# Side-chain swaps in a minibinder against a STAS domain protein

The starting design is a 65-residue minibinder that lays two helices against a STAS domain-containing protein from the Rhodococcus erythropolis group. All structures and binding effects here are computed, and none has been measured.

Target: MSLTVIATSAAHGIVRYCVSGVIDATSCGTFAAHLGEITAAAHPFVLDLTGVPFVSVGGLSLIEALAHTTVRLDICWALAAQYSLHRFLTLLNIDAHIPSFTTDEAALAHLTNALGRFRPPG

Starting binder: SRRRRREELLEILRYARRVIESFEEEYRRLPEVYGEFVPSLESMLRRVRRAYRRLEAELEEADAE

Helix 1 runs past the target's Tyr83, Phe88, Phe54 and Ala25, while helix 2 covers its Leu60, Glu64, Leu91 and Leu92. Both meet at target Val57. Each step swaps residues in the parent, the best binder so far, and is judged against it.

## Step 1: Glu11→Gln + Arg18→Val + Val19→Phe

Binder Glu11 hydrogen-bonds to target Ser84. Arg18 and Val19 rest on target Phe54, with Val19 also touching Val57.

Predicted binding is greatly reduced. Gln11 loses the hydrogen bond, and Val18 stays on Phe54. Phe19 spreads across the target's Phe54 to Val57 and Leu60, but its rigid ring may crowd the site.

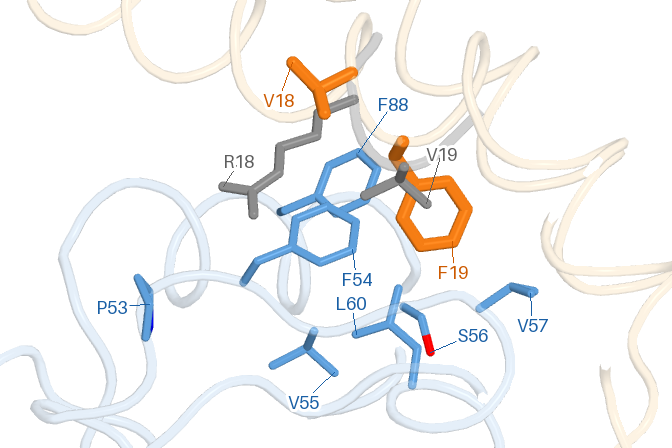
Val19→Phe and Arg18→Val near target Phe54, Val57 and Leu60, with old side chains gray, new ones orange and target residues blue. The close-ups each come from a single predicted structure, whose polar contacts are dashed; the text goes by what most predictions agree on, which may be fewer bonds.

## Step 2: Glu11→Gln + Glu26→Leu

Binder Glu11 bonds to target Ser84, and Glu26 lies against target Ala25.

The pair is expected to hurt. Gln11 keeps the bond this time, while Leu26 only grazes Ala25. That weakened contact may matter, as may the removal of two negative charges.

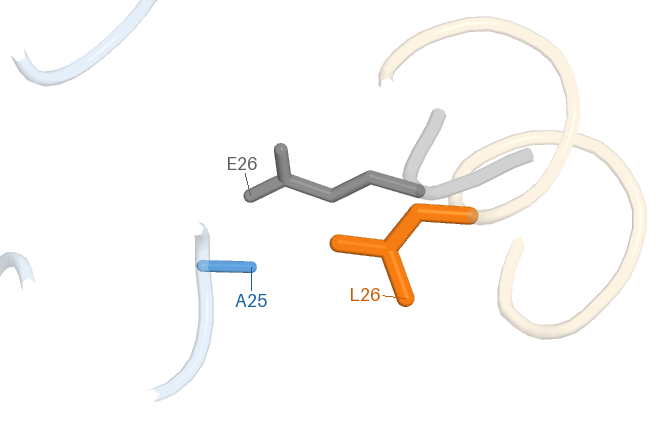
Glu26→Leu beside target Ala25.

## Step 3: Tyr15→Gln + Leu41→Ser

Binder Tyr15 nestles among target Phe54, Ser84, Leu85 and Phe88 and hydrogen-bonds to the Val55 backbone. Leu41 covers target Val57.

This design ranks worse. Gln15 offers only a hydrogen bond to Ser84, and Ser41 hardly reaches the target. Both swaps uncover hydrophobic surface, which probably explains the drop.

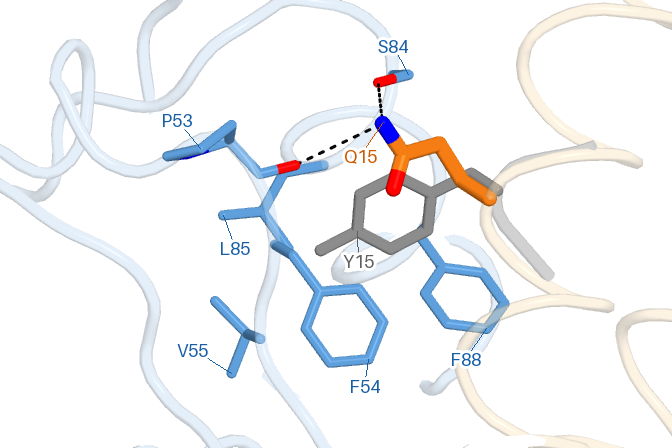
Tyr15→Gln among target Phe54, Val55, Ser84, Leu85 and Phe88.

## Step 4: Arg18→Tyr + Arg47→His + Arg54→Met

Binder Arg18 leans on target Phe54. Arg47 forms a salt bridge with target Glu64 and a hydrogen bond to the Leu92 backbone, while binder Arg54 brushes target Leu91.

The result is expected to be a weaker binder. Tyr18 and Met54 preserve the old contacts, but His47 loses both polar links. Histidine is shorter and mostly uncharged, so it is the likeliest cause.

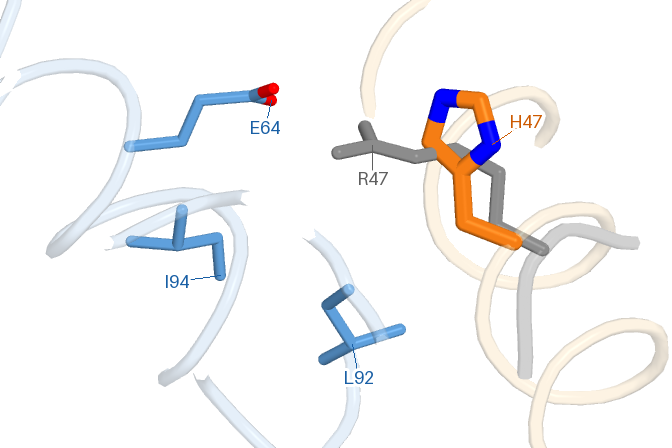
Arg47→His near target Glu64 and Leu92.

## Step 5: Phe23→Ile + Met44→Tyr

Binder Phe23 and Met44 both touch target Val57, and Met44 also meets Leu60.

Predicted binding is reduced. Ile23 stays on Val57, while Tyr44 adds target Ser61, Ile94 and a hydrogen bond to Glu64. These richer contacts do not explain the loss.

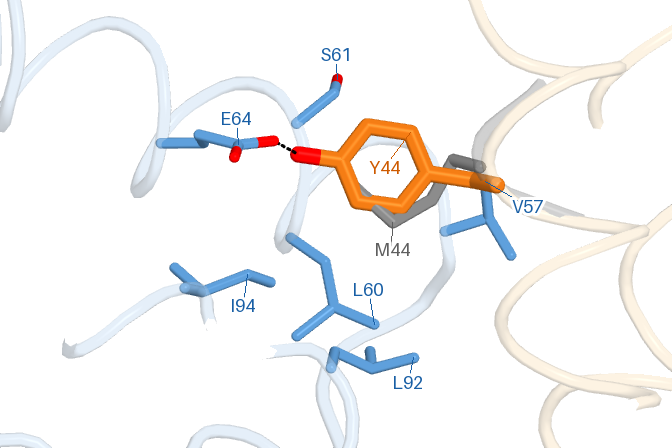
Met44→Tyr near target Val57, Leu60, Ser61, Glu64 and Ile94.

## Step 6: Val19→Tyr + Leu41→Met

Binder Val19 sits on target Phe54 and Val57, and Leu41 shares Val57.

The swaps are expected to hurt badly. Met41 shifts to target Gly58. Tyr19 extends to target Val55, Leu60 and Phe88, while binder Tyr15 loses Phe88. As in step 1, a ring at 19 may be too bulky, here apparently competing with its neighbor.

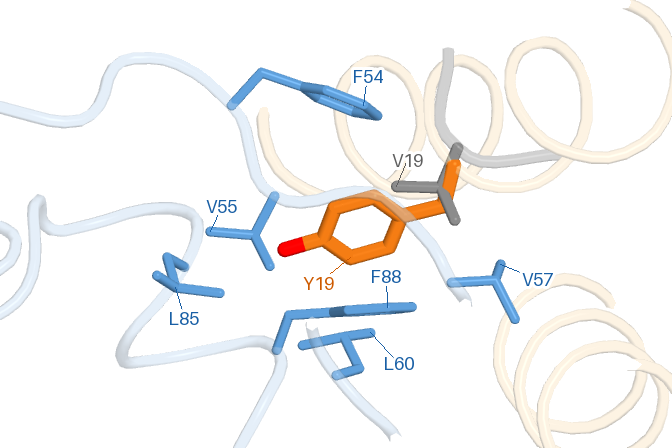
Val19→Tyr among target Phe54, Val57, Leu60 and Phe88.

## Step 7: Phe23→Arg + Met44→Tyr

The parent's Phe23 contacts target Val57, and its Met44 spans Val57 and Leu60.

This combination ranks far worse. Arg23 finds no stable partner, and Tyr44 sits much as in step 5, without the hydrogen bond. The two designs differ only at 23, so arginine seems less suitable than isoleucine, perhaps because it brings charge near a nonpolar patch.

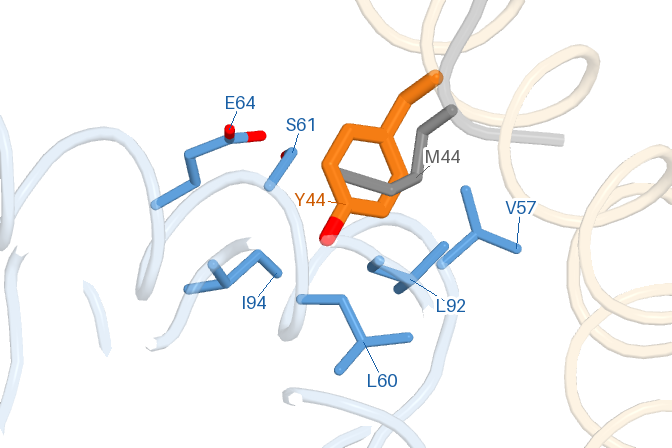
Met44→Tyr beside target Leu60, Ser61, Glu64 and Ile94.

## Step 8: Glu8→Lys + Phe23→Leu + Ala51→Ser

Binder Glu8 lies on target Tyr83 and hydrogen-bonds to it. Phe23 touches target Val57, and Ala51 just reaches target Phe88, Leu91 and Leu92.

A much weaker binder is predicted. Lys8 stays on Tyr83 without the bond, and Leu23 retains Val57. Ser51 puts a hydroxyl beside three hydrophobic side chains. That mismatch and the charge reversal at 8 could both contribute.

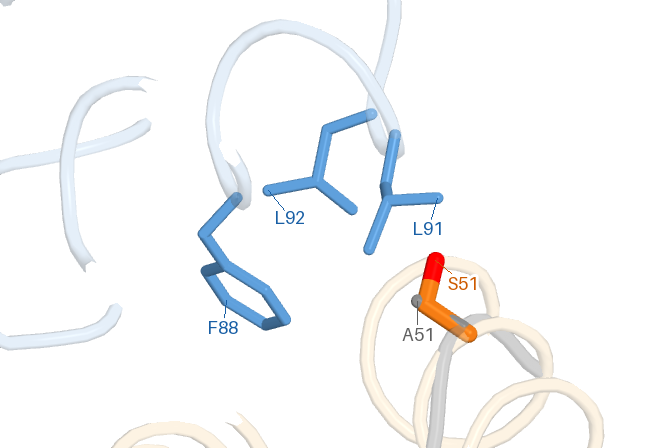
Ala51→Ser facing target Phe88, Leu91 and Leu92.

## Step 9: Glu8→Ile + Glu26→Ser

These binder glutamates contact target Tyr83 and Ala25, respectively.

Replacing them is expected to hurt. Ile8 touches Tyr83 but cannot hydrogen-bond through its side chain, and Ser26 nearly loses Ala25. As in step 2, lost contact and lost charge cannot be separated.

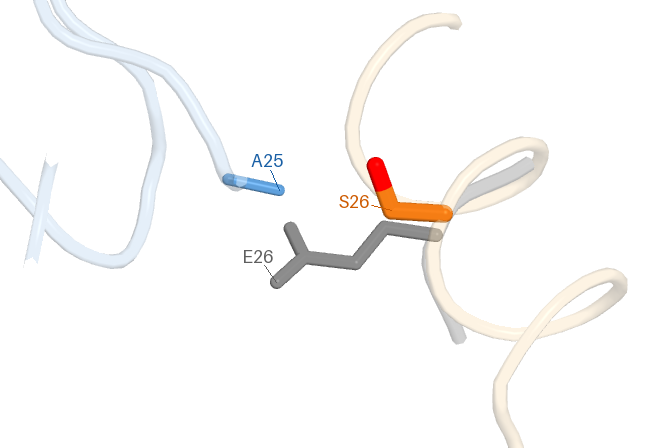
Glu26→Ser beside target Ala25.

## Step 10: Val19→Gln + Ser40→Ala

Binder Val19 meets target Phe54 and Val57, while Ser40 has no lasting target contact.

Predicted binding is improved, and this design becomes the parent. Gln19 lies along target Phe54 and Ser56 and hydrogen-bonds to the Val55 backbone. A flexible amide plausibly suits this loop's exposed backbone better than a ring does. Ala40 only skims target Ser61 but may steady its helix. Nearby, binder Met44 gains target Ile94 and Leu45 gains Val57, while Val48 loses Leu92.

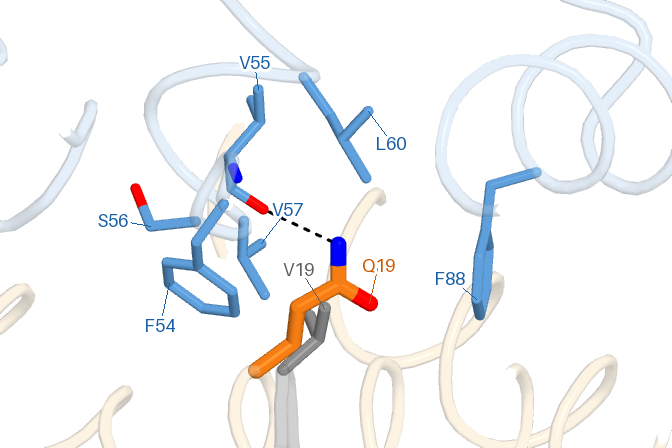
Val19→Gln beside target Phe54, Val55 and Ser56.

## Step 11: Arg18→Gln + Gln19→Leu

Both binder residues touch target Phe54, and Gln19 also holds the Val55 backbone.

The variant ranks worse. Gln18 remains on Phe54. Leu19 adds target Val57, Leu60 and Phe88 but gives up the hydrogen bond. This suggests that the polar link is worth more than extra hydrophobic contact, although losing Arg18 may also count.

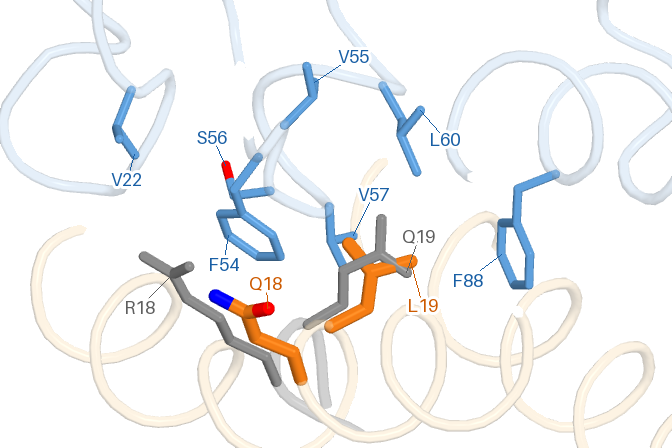
Gln19→Leu and Arg18→Gln near target Phe54, Val55, Val57 and Phe88.

## Step 12: Ile12→Leu + Ser22→Glu + Leu30→Trp

Binder Ile12 rests against target Arg87. In this parent, Ser22 only grazes target Phe54, and Leu30 makes no steady contact.

The trio is expected to help and is carried forward. Leu12 reaches target Ser84 and Phe88 as well as Arg87, though binder Tyr15 loses Leu85. Trp30 stays off the target, and Glu22 sits near the like charge of target Asp24. Leucine's better fit is the most plausible gain, but it is not tested alone.

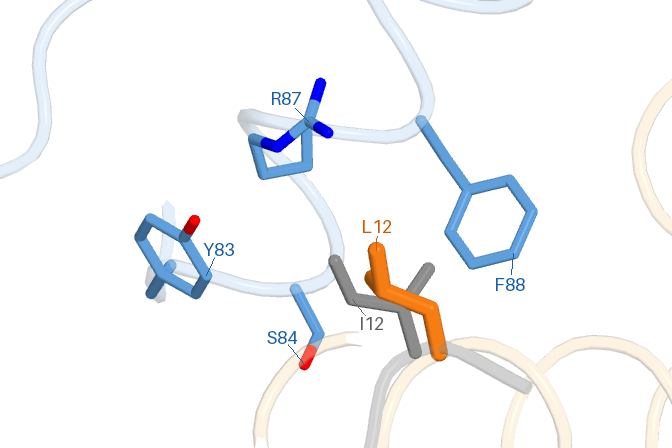
Ile12→Leu against target Ser84, Arg87 and Phe88.

## Step 13: Phe23→Ser + Ala51→Val

Binder Phe23 lies on target Val57, and Ala51 now only brushes target Leu92.

The new design is expected to be a stronger binder and takes over as parent. Val51 engages target Phe88, Leu91 and Leu92, probably filling space that alanine leaves open. Ser23 almost lets go of Val57, so a ring there appears dispensable. Binder Glu22 moves clear of target Asp24 and bonds to the Ala25 backbone, while Phe37 and Leu41 gain target Ser61 and Gly58, respectively.

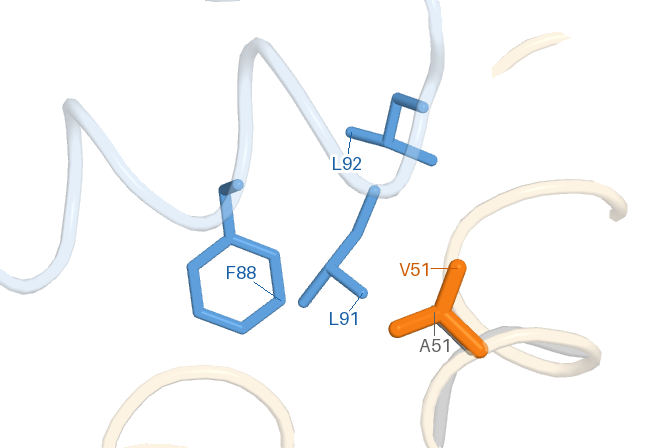
Ala51→Val against target Phe88, Leu91 and Leu92.

## Step 14: Leu12→Gln + Tyr34→Arg + Arg47→Ala

Binder Leu12 covers target Ser84, Arg87 and Phe88, and Tyr34 rests on target Cys28 and Gly58. Arg47 links to target Glu64 and the Leu92 backbone.

Predicted binding falls sharply. Gln12 makes only glancing contact, Arg34 leaves the target, and Ala47 forms neither polar link. Three anchors weaken at once, so the loss may well be shared.

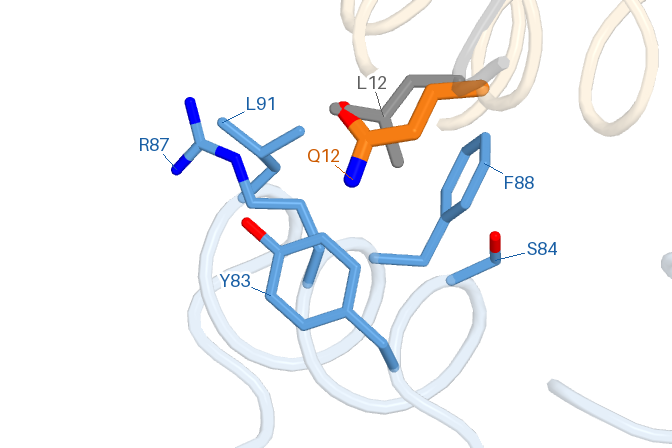
Leu12→Gln near target Ser84, Arg87 and Phe88.

## Step 15: Glu11→Phe + Arg18→Pro + Arg54→Asp

Binder Glu11 and Arg54 lightly touch target Ser84 and Leu91, respectively, while Arg18 lies on target Phe54.

These swaps are expected to hurt greatly. Phe11 settles on target Tyr83 and Ser84, and Asp54 loses contact. Pro18 still meets Phe54, but proline lacks the backbone NH that a helix needs and may distort helix 1. Consistent with that, binder Leu12 loses target Ser84 and Phe88, and Tyr15 loses Phe54.

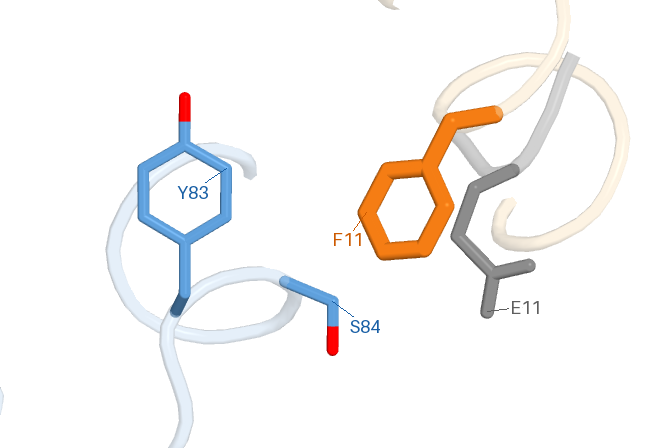
Glu11→Phe beside target Tyr83 and Ser84.

## Step 16: Glu8→Gln + Arg18→Gln + Leu41→Arg

Binder Glu8 touches target Tyr83, Arg18 touches Phe54, and Leu41 covers Gly58 and Ser61.

The design ranks worse. Both glutamines keep their partners, but Arg41 retains only Gly58, and binder Phe37 also loses Ser61. A long, charged side chain may fit this helix surface less snugly than leucine.

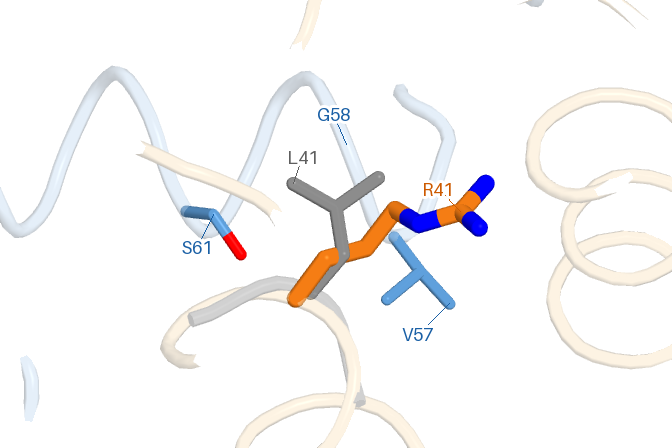
Leu41→Arg near target Val57, Gly58 and Ser61.

## The best design

The step 13 design is best overall. It ranks far better than the start and has a confidently predicted interface. It carries Ile12→Leu + Val19→Gln + Ser22→Glu + Phe23→Ser + Leu30→Trp + Ser40→Ala + Ala51→Val.

Final binder: SRRRRREELLELLRYARRQIEESEEEYRRWPEVYGEFVPALESMLRRVRRVYRRLEAELEEADAE

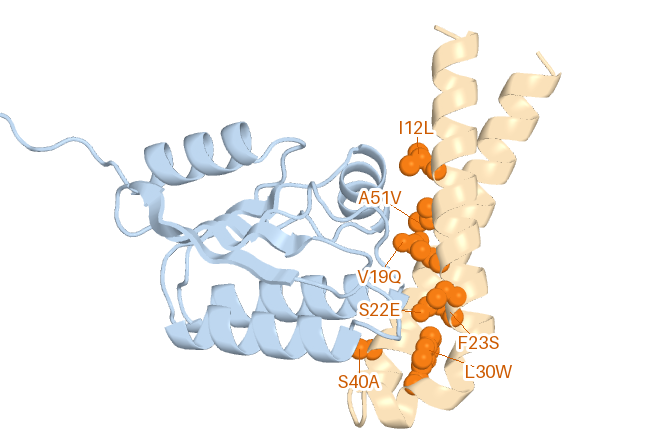
The final complex, with the target pale blue, the binder pale orange and side chains that differ from the start as orange spheres.

## What this target wants

Every swap comes with others, so these preferences are inferences. The predictions favor nonpolar cover for the target's Phe88, Leu91 and Leu92, supplied by binder Leu12, Tyr15, Ala16, Val48 and Val51. They also favor keeping binder Tyr34, Phe37, Leu41, Met44 and Leu45 along the target surface around Val57 to Ala65.

The favored polar anchors are binder Tyr15 and Gln19 on the target's Val55 backbone, and Arg47 on its Glu64 and Leu92 backbone. At the edges, the predictions support retaining binder Glu8, Arg18 and Glu26 against target Tyr83, Phe54 and Ala25, respectively.

They argue against aromatic rings at binder positions 19 and 44, polar side chains at 12, 41 and 51, shortening Arg47, and proline within helix 1. Extra contact alone does not reliably improve predicted binding. The favored side chains fit the available space and give the target's polar groups a partner.